User: The target is an Amphi-Trp domain-containing protein from Thermococcaceae.

Target sequence: MLRMGCGKKAREEVTPEVREKVKELLSRAELVERGGKVVVFVDGKKVGKLKFMAPVDELEVESVWRGPFGTKVELSWRGRFAGSLLLREGL

Starting nanobody: QLQLVESGGGLVQAGGSLRLSCTASGSVELMGWFRQGPGKEREFVAYIYWDDGTTYYADSVKGRFTISRDNAKNTLYLQMNSLKSEDTAVYYCAARPDWTTDDDTVWGKGTRVTVSS

Co-folded model of the target and the binder:
């Protein structure tokens, strides 16, 4: 467990609970191509971006970070970095 | 190196209004405002995605504060209305050139807002 000062991010453990919460979130996601990137919406709110279109059920959690703008979830697709989610309220 | 220059802080009566500005020296994907009141931890106020203008607000400021941006001037604004004494704080502009990592968060020096009763 690492603690960081105000305004810095901290890496979180990626537990099975975290993976299930992200999977549930992505199951409600809408992916929209905009400006050469893919914008991720959940319940009408922008929550992230991907570098390329991918099936949401094939995205895997690579890492989770807590920072000043919220919880960032880095996603991979078939072992490649795909993009990230930014969750104001966390998981 | 991205730099943020804030302005607009000052002394204002309760019920009054104030507009903060923050000009970024380079490209950003996400900008926002945070504040730190006397004896308190720094807290989130609002942020805005630079590309499409999507906004998020802390519950304590919803309906009273409006975050906006002017892409042409590369400037972030915070319009603060119906100010209360509990809004007294140092307000910090923050930005990310790429919102996918927090390692790139850049902070302004802050601007003081004092709301008198």
């Amino acid at each position: 467990m690492l603690r960081m000062g105000c305004g810095k991010k901290a890496r979180e453990e990626v537990t099975p609970e975290v993976r299930e919460k992200v999977k549930e979130l992505l199951s409600r996601a809408e992916l929209v191509e905009r400006g050469g990137k893919v914008v991720v919406f959940v319940d009408g709110k922008k929550v992230g971006k991907l570098k390329f279109m991918a099936p949401v059920d094939e995205l895997e959690v690579e890492s989770v970070w807590r920072g000043p703008f919220g919880t960032k979830v880095e996603l991979s697709w078939r072992g490649r970095f795909a993009g990230s989610l930014l969750l104001r309220e966390g998981l | 190196q991205l730099q943020l220059v804030e302005s607009g802080g000052g002394l204002v009566q309760a019920g009054g209004s104030l507009r903060l500005s923050c000009t970024a020296s380079g490209s950003v994907e996400l900008m926002g405002w945070f504040r730190q009141g006397p004896g308190k931890e720094r807290e989130f106020v609002a942020y805005i995605y630079w590309d499409d203008g999507t906004t998020y607000y802390a519950d304590s400021v919803k309906g009273r504060f409006t975050i906006s941006r002017d892409n042409a001037k590369n400037t972030l604004y915070l319009q603060m209305n119906s100010l209360k004494s509990e809004d007294t704080a140092v307000y910090y502009c923050a930005a990310r050139p790429d919102w996918t990592t927090d390692d790139d968060t850049v902070w302004g020096k802050g601007t003081r807002v004092t709301v008198s009763s």

Model: All structures and changes in binding here are predictions, not measurements.

User: The binder's G32 only grazes the target's F69. What does G32L do?

Model: It is predicted to bind worse, so the starting design remains the baseline. No reliable pose emerges, though a leucine may need more room than this glycine site offers.

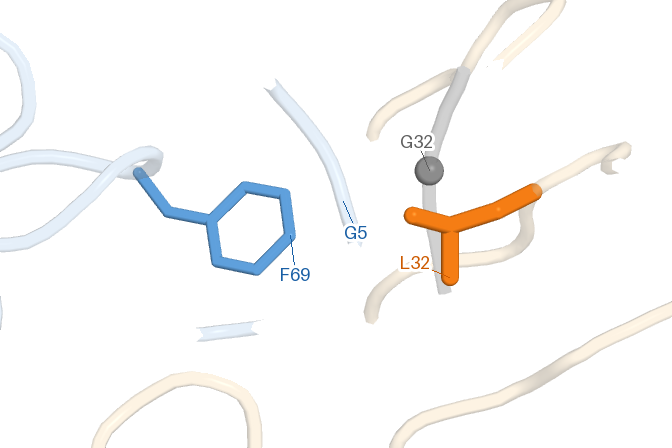
G32L near the target's G5 and F69, with the old side chain gray, the new one orange and target residues blue. Only one of the repeated predictions is pictured each time, with dashes for its possible hydrogen bonds; the text goes by what most predictions agree on, which may be fewer bonds.

User: What about T105M? That threonine rests against the target's P68 and F69.

Model: This variant scores below the baseline. Its placement is uncertain, so contacts cannot explain the drop.

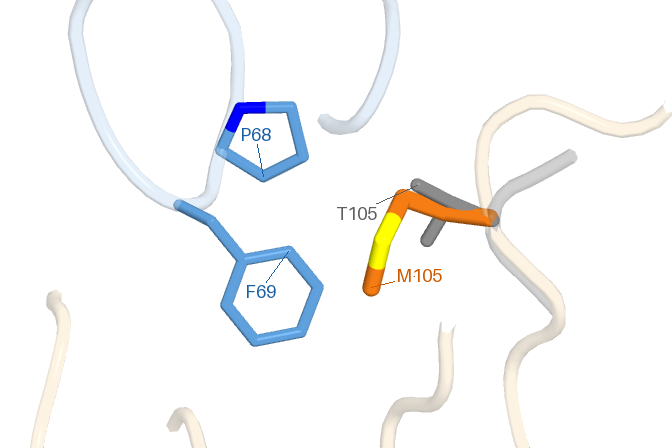
T105M, overlaid on the earlier pose beside the target's P68 and F69.

User: Suppose G32A, beside the target's F69, comes with Y56H, where tyrosine hydrogen-bonds to the target's K46 backbone.

Model: The pair is predicted to bind worse and has no dependable pose. The shorter histidine might miss that bond, but either swap could be responsible.

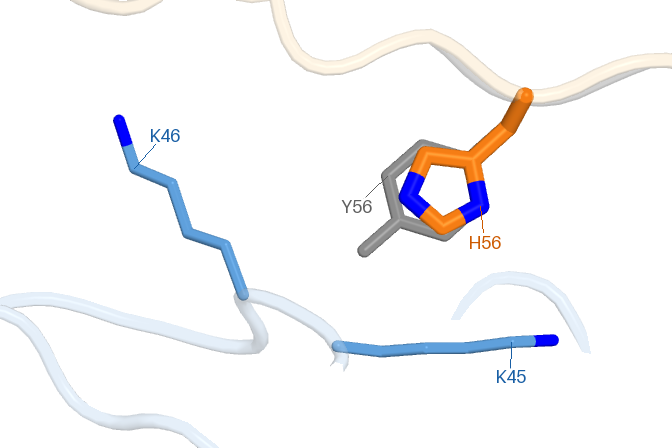
Y56H, overlaid on the earlier pose near the target's K45 and K46.

User: And D52K with T100I? D52 forms a salt bridge with the target's K46, while T100 brushes its K72, E74 and S84.

Model: Together they score below the baseline. The pose is unresolved, but reversing a charge beside a lysine plausibly turns attraction into repulsion.

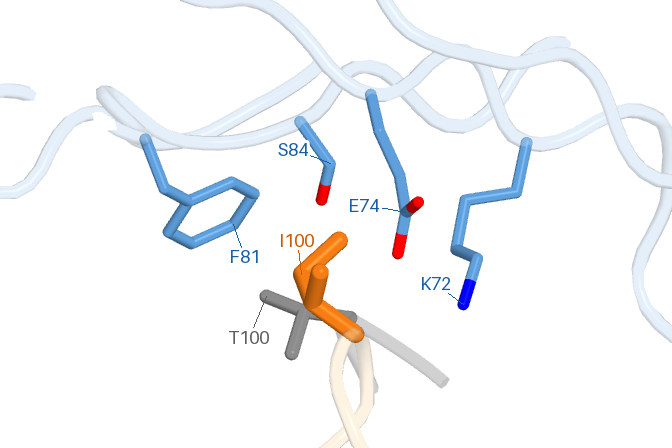
T100I, overlaid on the earlier pose near the target's K72, E74, F81 and S84.

User: The binder's D51 also pairs with the target's K46, and A94 touches the target's F69. How do D51Y and A94I fare?

Model: They are predicted to bind worse, again without a trustworthy pose. Lost charge or added bulk could be the cause.

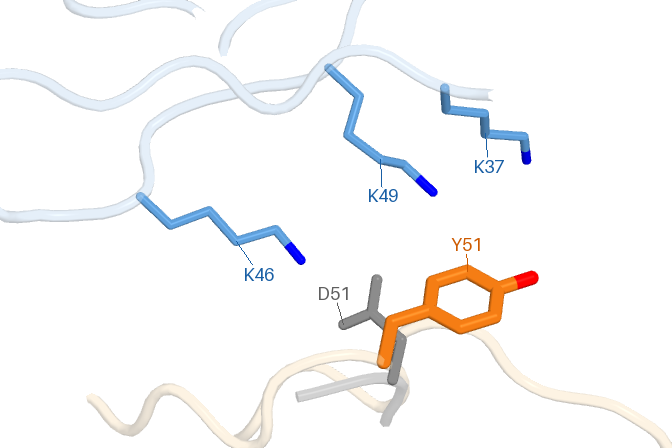
D51Y, overlaid on the earlier pose near the target's K37, K46 and K49.

User: The binder's W99 lies across the target's G48, K49, S84 and L86. What happens with W99M?

Model: It scores above the starting design and becomes the baseline. The binder shifts, and M99 meets the target's K46, V47, L86 and R88. The binder's E29 switches its salt bridge from the target's K49 to K46, while the target's R88 gains the binder's Y49 and D51 as partners and loses F44. A slimmer, flexible side chain may let the whole interface settle differently.

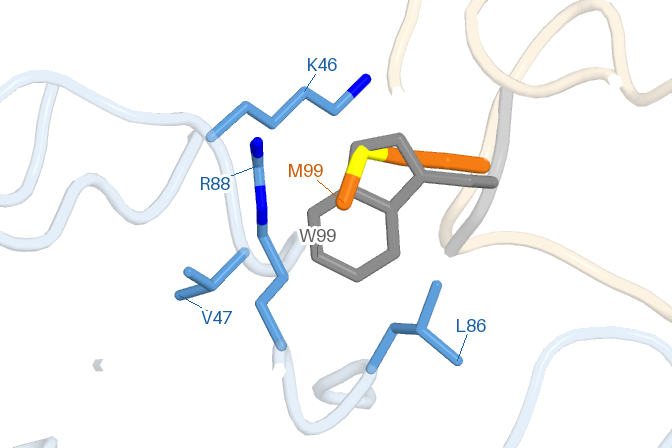
W99M in the new pose, with the target's K46, V47, L86 and R88.

User: From there, what about M99D at that patch, plus R96W, where arginine touches the target's F69?

Model: This variant is predicted to bind worse and is set aside. In a shifted pose, W96 reaches the target's K9, F69, K72 and L86, but D99 finds no stable partner, and the binder's D51 loses its bridge to the target's R88. Losing the methionine's packing may outweigh what tryptophan adds.

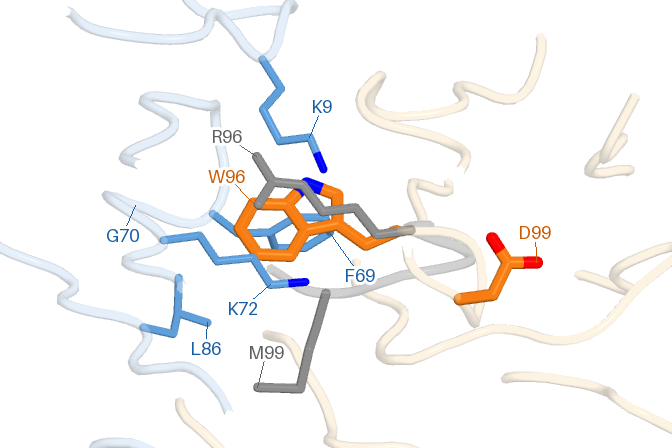
R96W and M99D in the new pose, with the target's K9, F69, K72 and L86.

User: Take Y49W with T100F. Y49 contacts the target's L86 and R88, while T100 touches the target's G48 and makes a backbone hydrogen bond to S84.

Model: The pair is predicted to bind far better, and both swaps join the baseline. The pose moves again. W49 hydrogen-bonds to the target's K46 backbone and covers K46, V47, G48 and L86. F100 nestles among the target's K37, K49, L50, K51, F81, G83 and S84.

Glycines leave strand surfaces open, and lysine stems offer nonpolar contact, which probably suits broad rings. The gain comes despite lost salt bridges from the binder's D51 and D52, and neither swap can be credited alone.

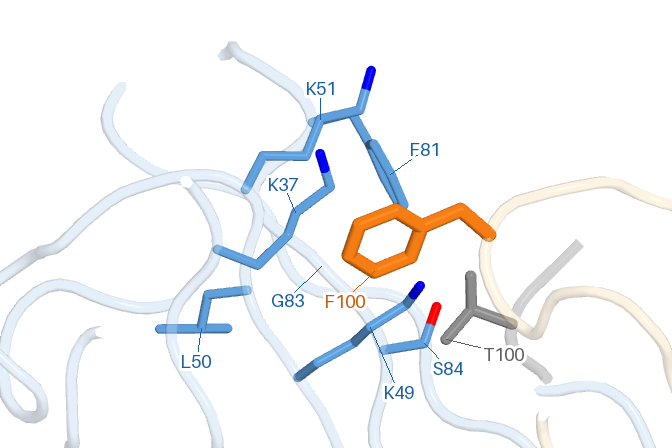
T100F in the new pose, among the target's K37, K49, L50, K51, F81, G83 and S84.

User: How about Y47F with R96V? Y47 meets the target's F69, L86 and R88, and R96 touches its F69 close to K72.

Model: This variant scores above the baseline and replaces it. F47 keeps the same partners, and V96 still touches the target's F69. Removing a positive charge beside the target's K72 may relieve repulsion, although dropping the tyrosine hydroxyl could also contribute.

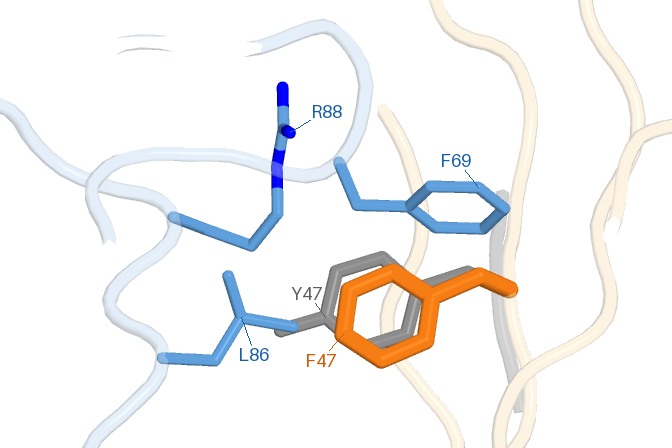
Y47F beside the target's F69, L86 and R88.

User: The binder's D103 forms salt bridges with the target's K9 and K72, plus a backbone hydrogen bond to K9. What does D103Y do?

Model: It is predicted to bind worse, so D103 stays. Tyrosine contacts the target's K9, G67, K72 and L86 and bonds to its G70 backbone. That apparently cannot replace a negative charge between two lysines.

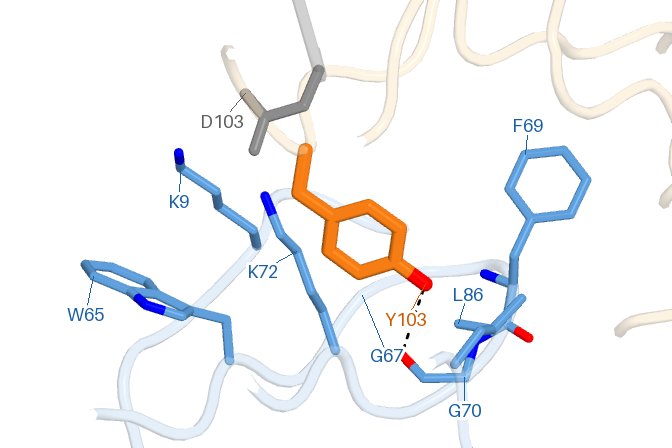
D103Y with the target's K9, G67, G70, K72 and L86.

User: And A94M with D104M? A94 sits against the target's F69, and D104 hardly reaches its G5.

Model: They score far below the baseline. The binder adopts a different pose, with M94 still on the target's F69 and M104 lacking a consistent partner. Bulk at position 94 may force the rearrangement, though its effect is not isolated.

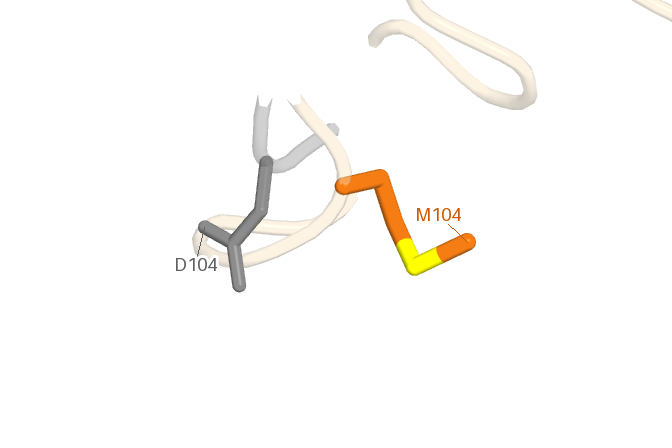
D104M in the new pose, with no target residue close enough to draw.

User: Consider D52E with F100Y. D52 now leans on the target's K46, and F100 on its K49, L50, K51, F81, G83 and S84.

Model: Predicted binding is about the same, so the baseline stands. E52 adds contact with the target's F41, and Y100 keeps much of the patch while bonding to the target's K49 backbone. The binder's D51 loses its bridge to the target's K46, so gains and losses may cancel.

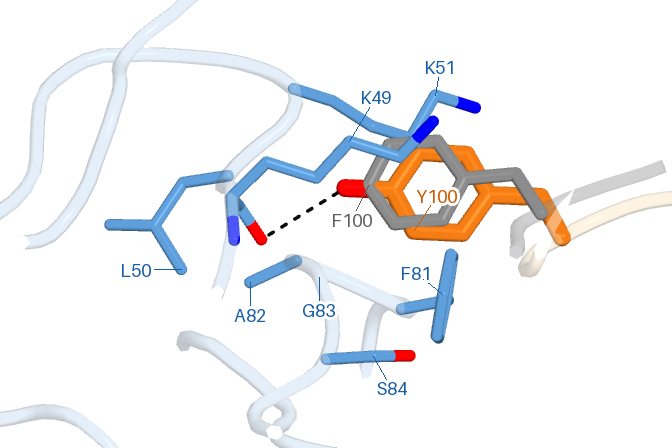
F100Y with the target's K49, K51, F81 and G83.

User: What if F100M, in that same patch, accompanies G32A, at the fringe of the target's F69?

Model: This variant is predicted to bind far worse. A32 presses on the target's F69, which loses contact with the binder's A94. M100 no longer reaches the target's G83 and S84, and the binder's T54 hydrogen bond and D98 salt bridge disappear. Every variant enlarging G32 has fallen, suggesting crowding, but losing the ring at 100 may matter too.

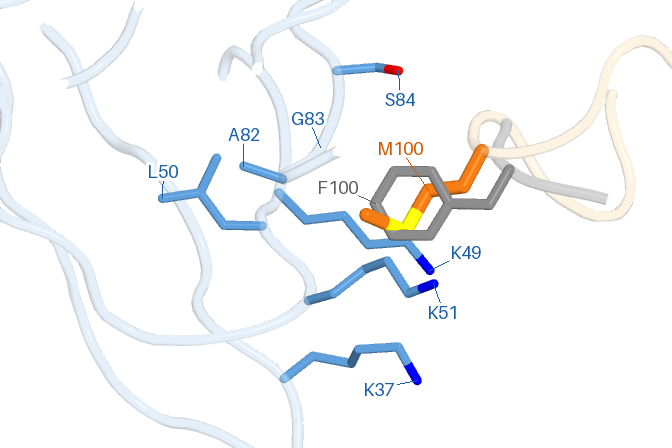
F100M with the target's K49, L50, K51, G83 and S84.

User: What about D98T alone? The aspartate pairs with the target's K49.

Model: It scores below the baseline. T98 makes no lasting target contact, and the binder's T54 loses its bond to the target's K46 backbone. As a lone swap, this suggests the salt bridge is useful.

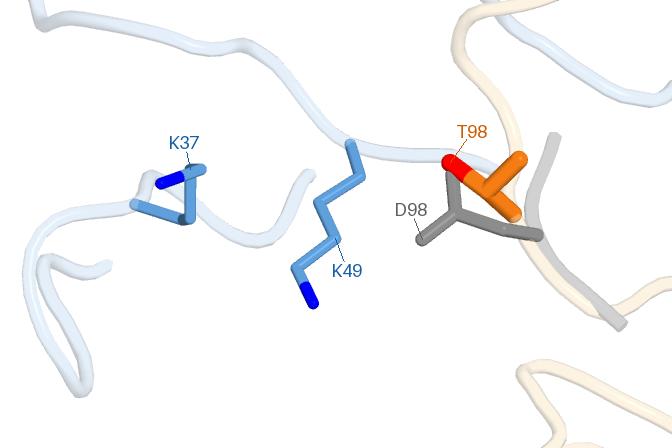
D98T near the target's K37 and K49.

User: How do W49D and D52Y fare? W49 bonds to the target's K46 backbone and covers K46 to G48 and L86, while D52 touches that same lysine.

Model: They are predicted to bind far worse. D49 forms a salt bridge with the target's K46, and Y52 reaches its V39, F41 and K46. However, the tryptophan's broad packing is gone, as are the binder's D51 bridge and T54 hydrogen bond. This strand probably needs coverage more than another acid.

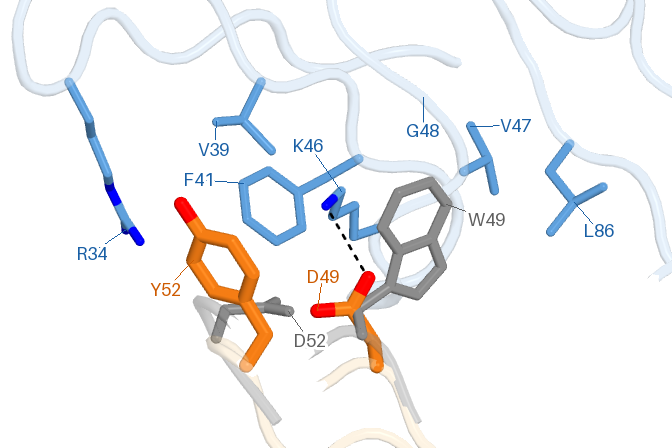
W49D and D52Y with the target's V39, F41, K46, V47, G48 and L86.

User: And T54S with T105V? T54 touches the target's K45 and K46, bonding to the latter's backbone, while T105 now just skims the target's P68 and F69.

Model: The variant scores about level with the baseline and is not adopted. S54 keeps the hydrogen bond, and V105 rests on the target's P68 and F69. These conservative swaps seem to preserve what matters.

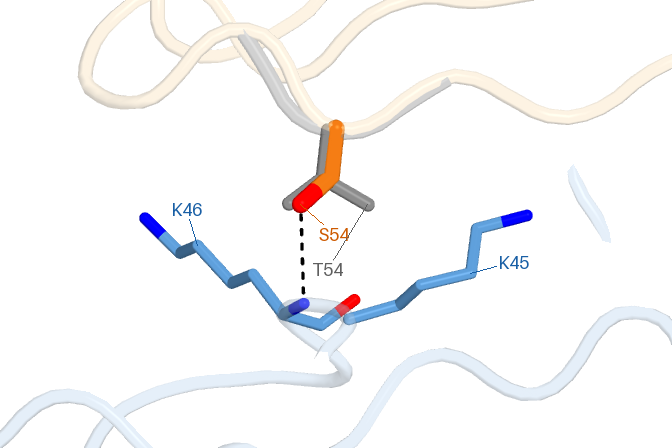
T54S beside the target's K45 and K46.

User: What of F47V with D104I? F47 spans the target's F69, L86 and R88, and D104 only brushes its G5.

Model: The pair is predicted to bind worse. I104 picks up the target's K8, but V47 retains only the target's F69, which the binder's L30 stops touching. Valine is probably too short to span the ring's site.

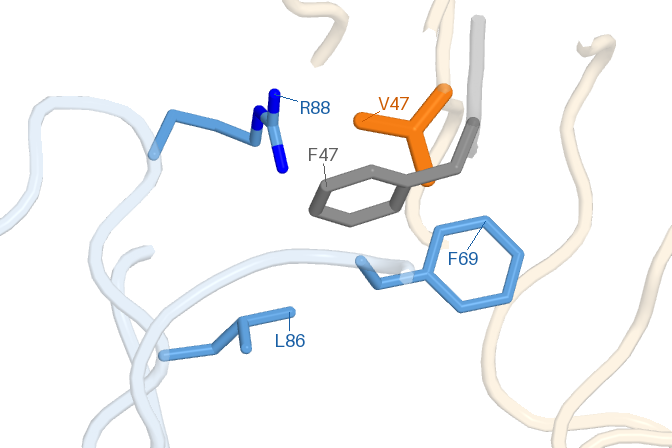
F47V with the target's F69, L86 and R88.

User: Suppose A95P comes with D103L. A95 has only marginal contact with the target's F69, while D103 bridges its K9 and K72.

Model: This scores far below the baseline, with no credible pose. Leucine cannot form those salt bridges, and proline may distort the binder's backbone, but both explanations are inferences.

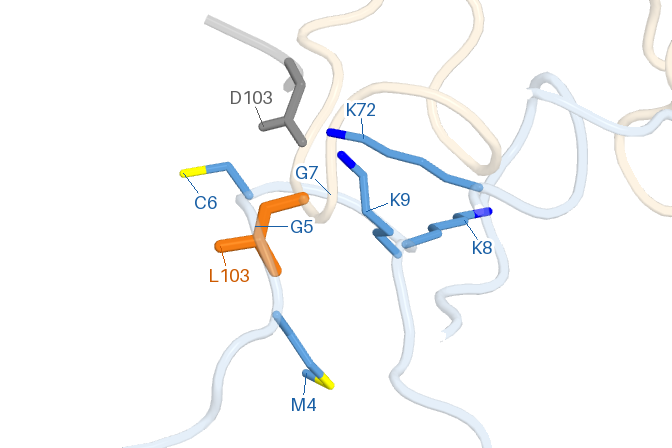
D103L, overlaid on the earlier pose near the target's K8, K9 and K72.

User: How about D52T, next to the target's K46, with F100L, where the ring covers the target's K49 to K51, F81, G83 and S84?

Model: Predicted binding is essentially unchanged, and the baseline stays. T52 touches the target's F41 and K46, while L100 meets its K37, K49, K51, F81 and G83. The binder's M99 gains packing on the target's L86 and a backbone bond to S84. In this combination, a ring at 100 appears dispensable.

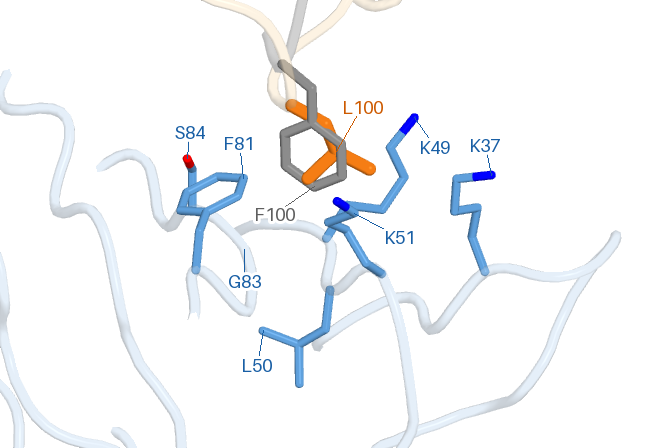
F100L among the target's K37, K49, K51, F81 and G83.

User: Which design comes out best overall?

Model: The one carrying Y47F, Y49W, R96V, W99M and T100F. It is predicted to bind far better than the start, with a confidently modelled interface.

Final sequence: QLQLVESGGGLVQAGGSLRLSCTASGSVELMGWFRQGPGKEREFVAFIWWDDGTTYYADSVKGRFTISRDNAKNTLYLQMNSLKSEDTAVYYCAAVPDMFTDDDTVWGKGTRVTVSS

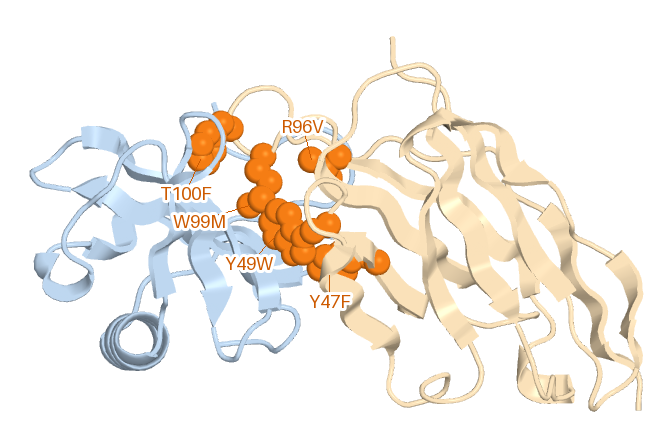
The whole complex, with the target pale blue, the binder pale orange and side chains that differ from the start as orange spheres.

User: What does this target want from a binder?

Model: The predictions favor nonpolar coverage of its strands. The binder's W49 lies over the target's K46 to G48 and bonds to the backbone there, supported by the binder's T54 and Y56. Position 100 suits a bulky hydrophobic residue near the target's F81 and G83: phenylalanine, with tyrosine or leucine comparable in paired swaps. At 99, methionine is favored over tryptophan.

Around the target's F69, they favor a ring at binder position 47, an uncharged valine at 96, and small residues at 32 and 94. Acids should meet the target's lysines, with the binder's D103 facing K9 and K72, its D98 and E29 facing K49, and its D51 facing K46.

They argue against enlarging the binder's G32 or A94, shrinking F47 or W49, and removing the charge of D98 or D103, though only the G32, D98 and D103 warnings rest on lone swaps. Extra contacts do not ensure better predicted binding when they displace a well-placed charge.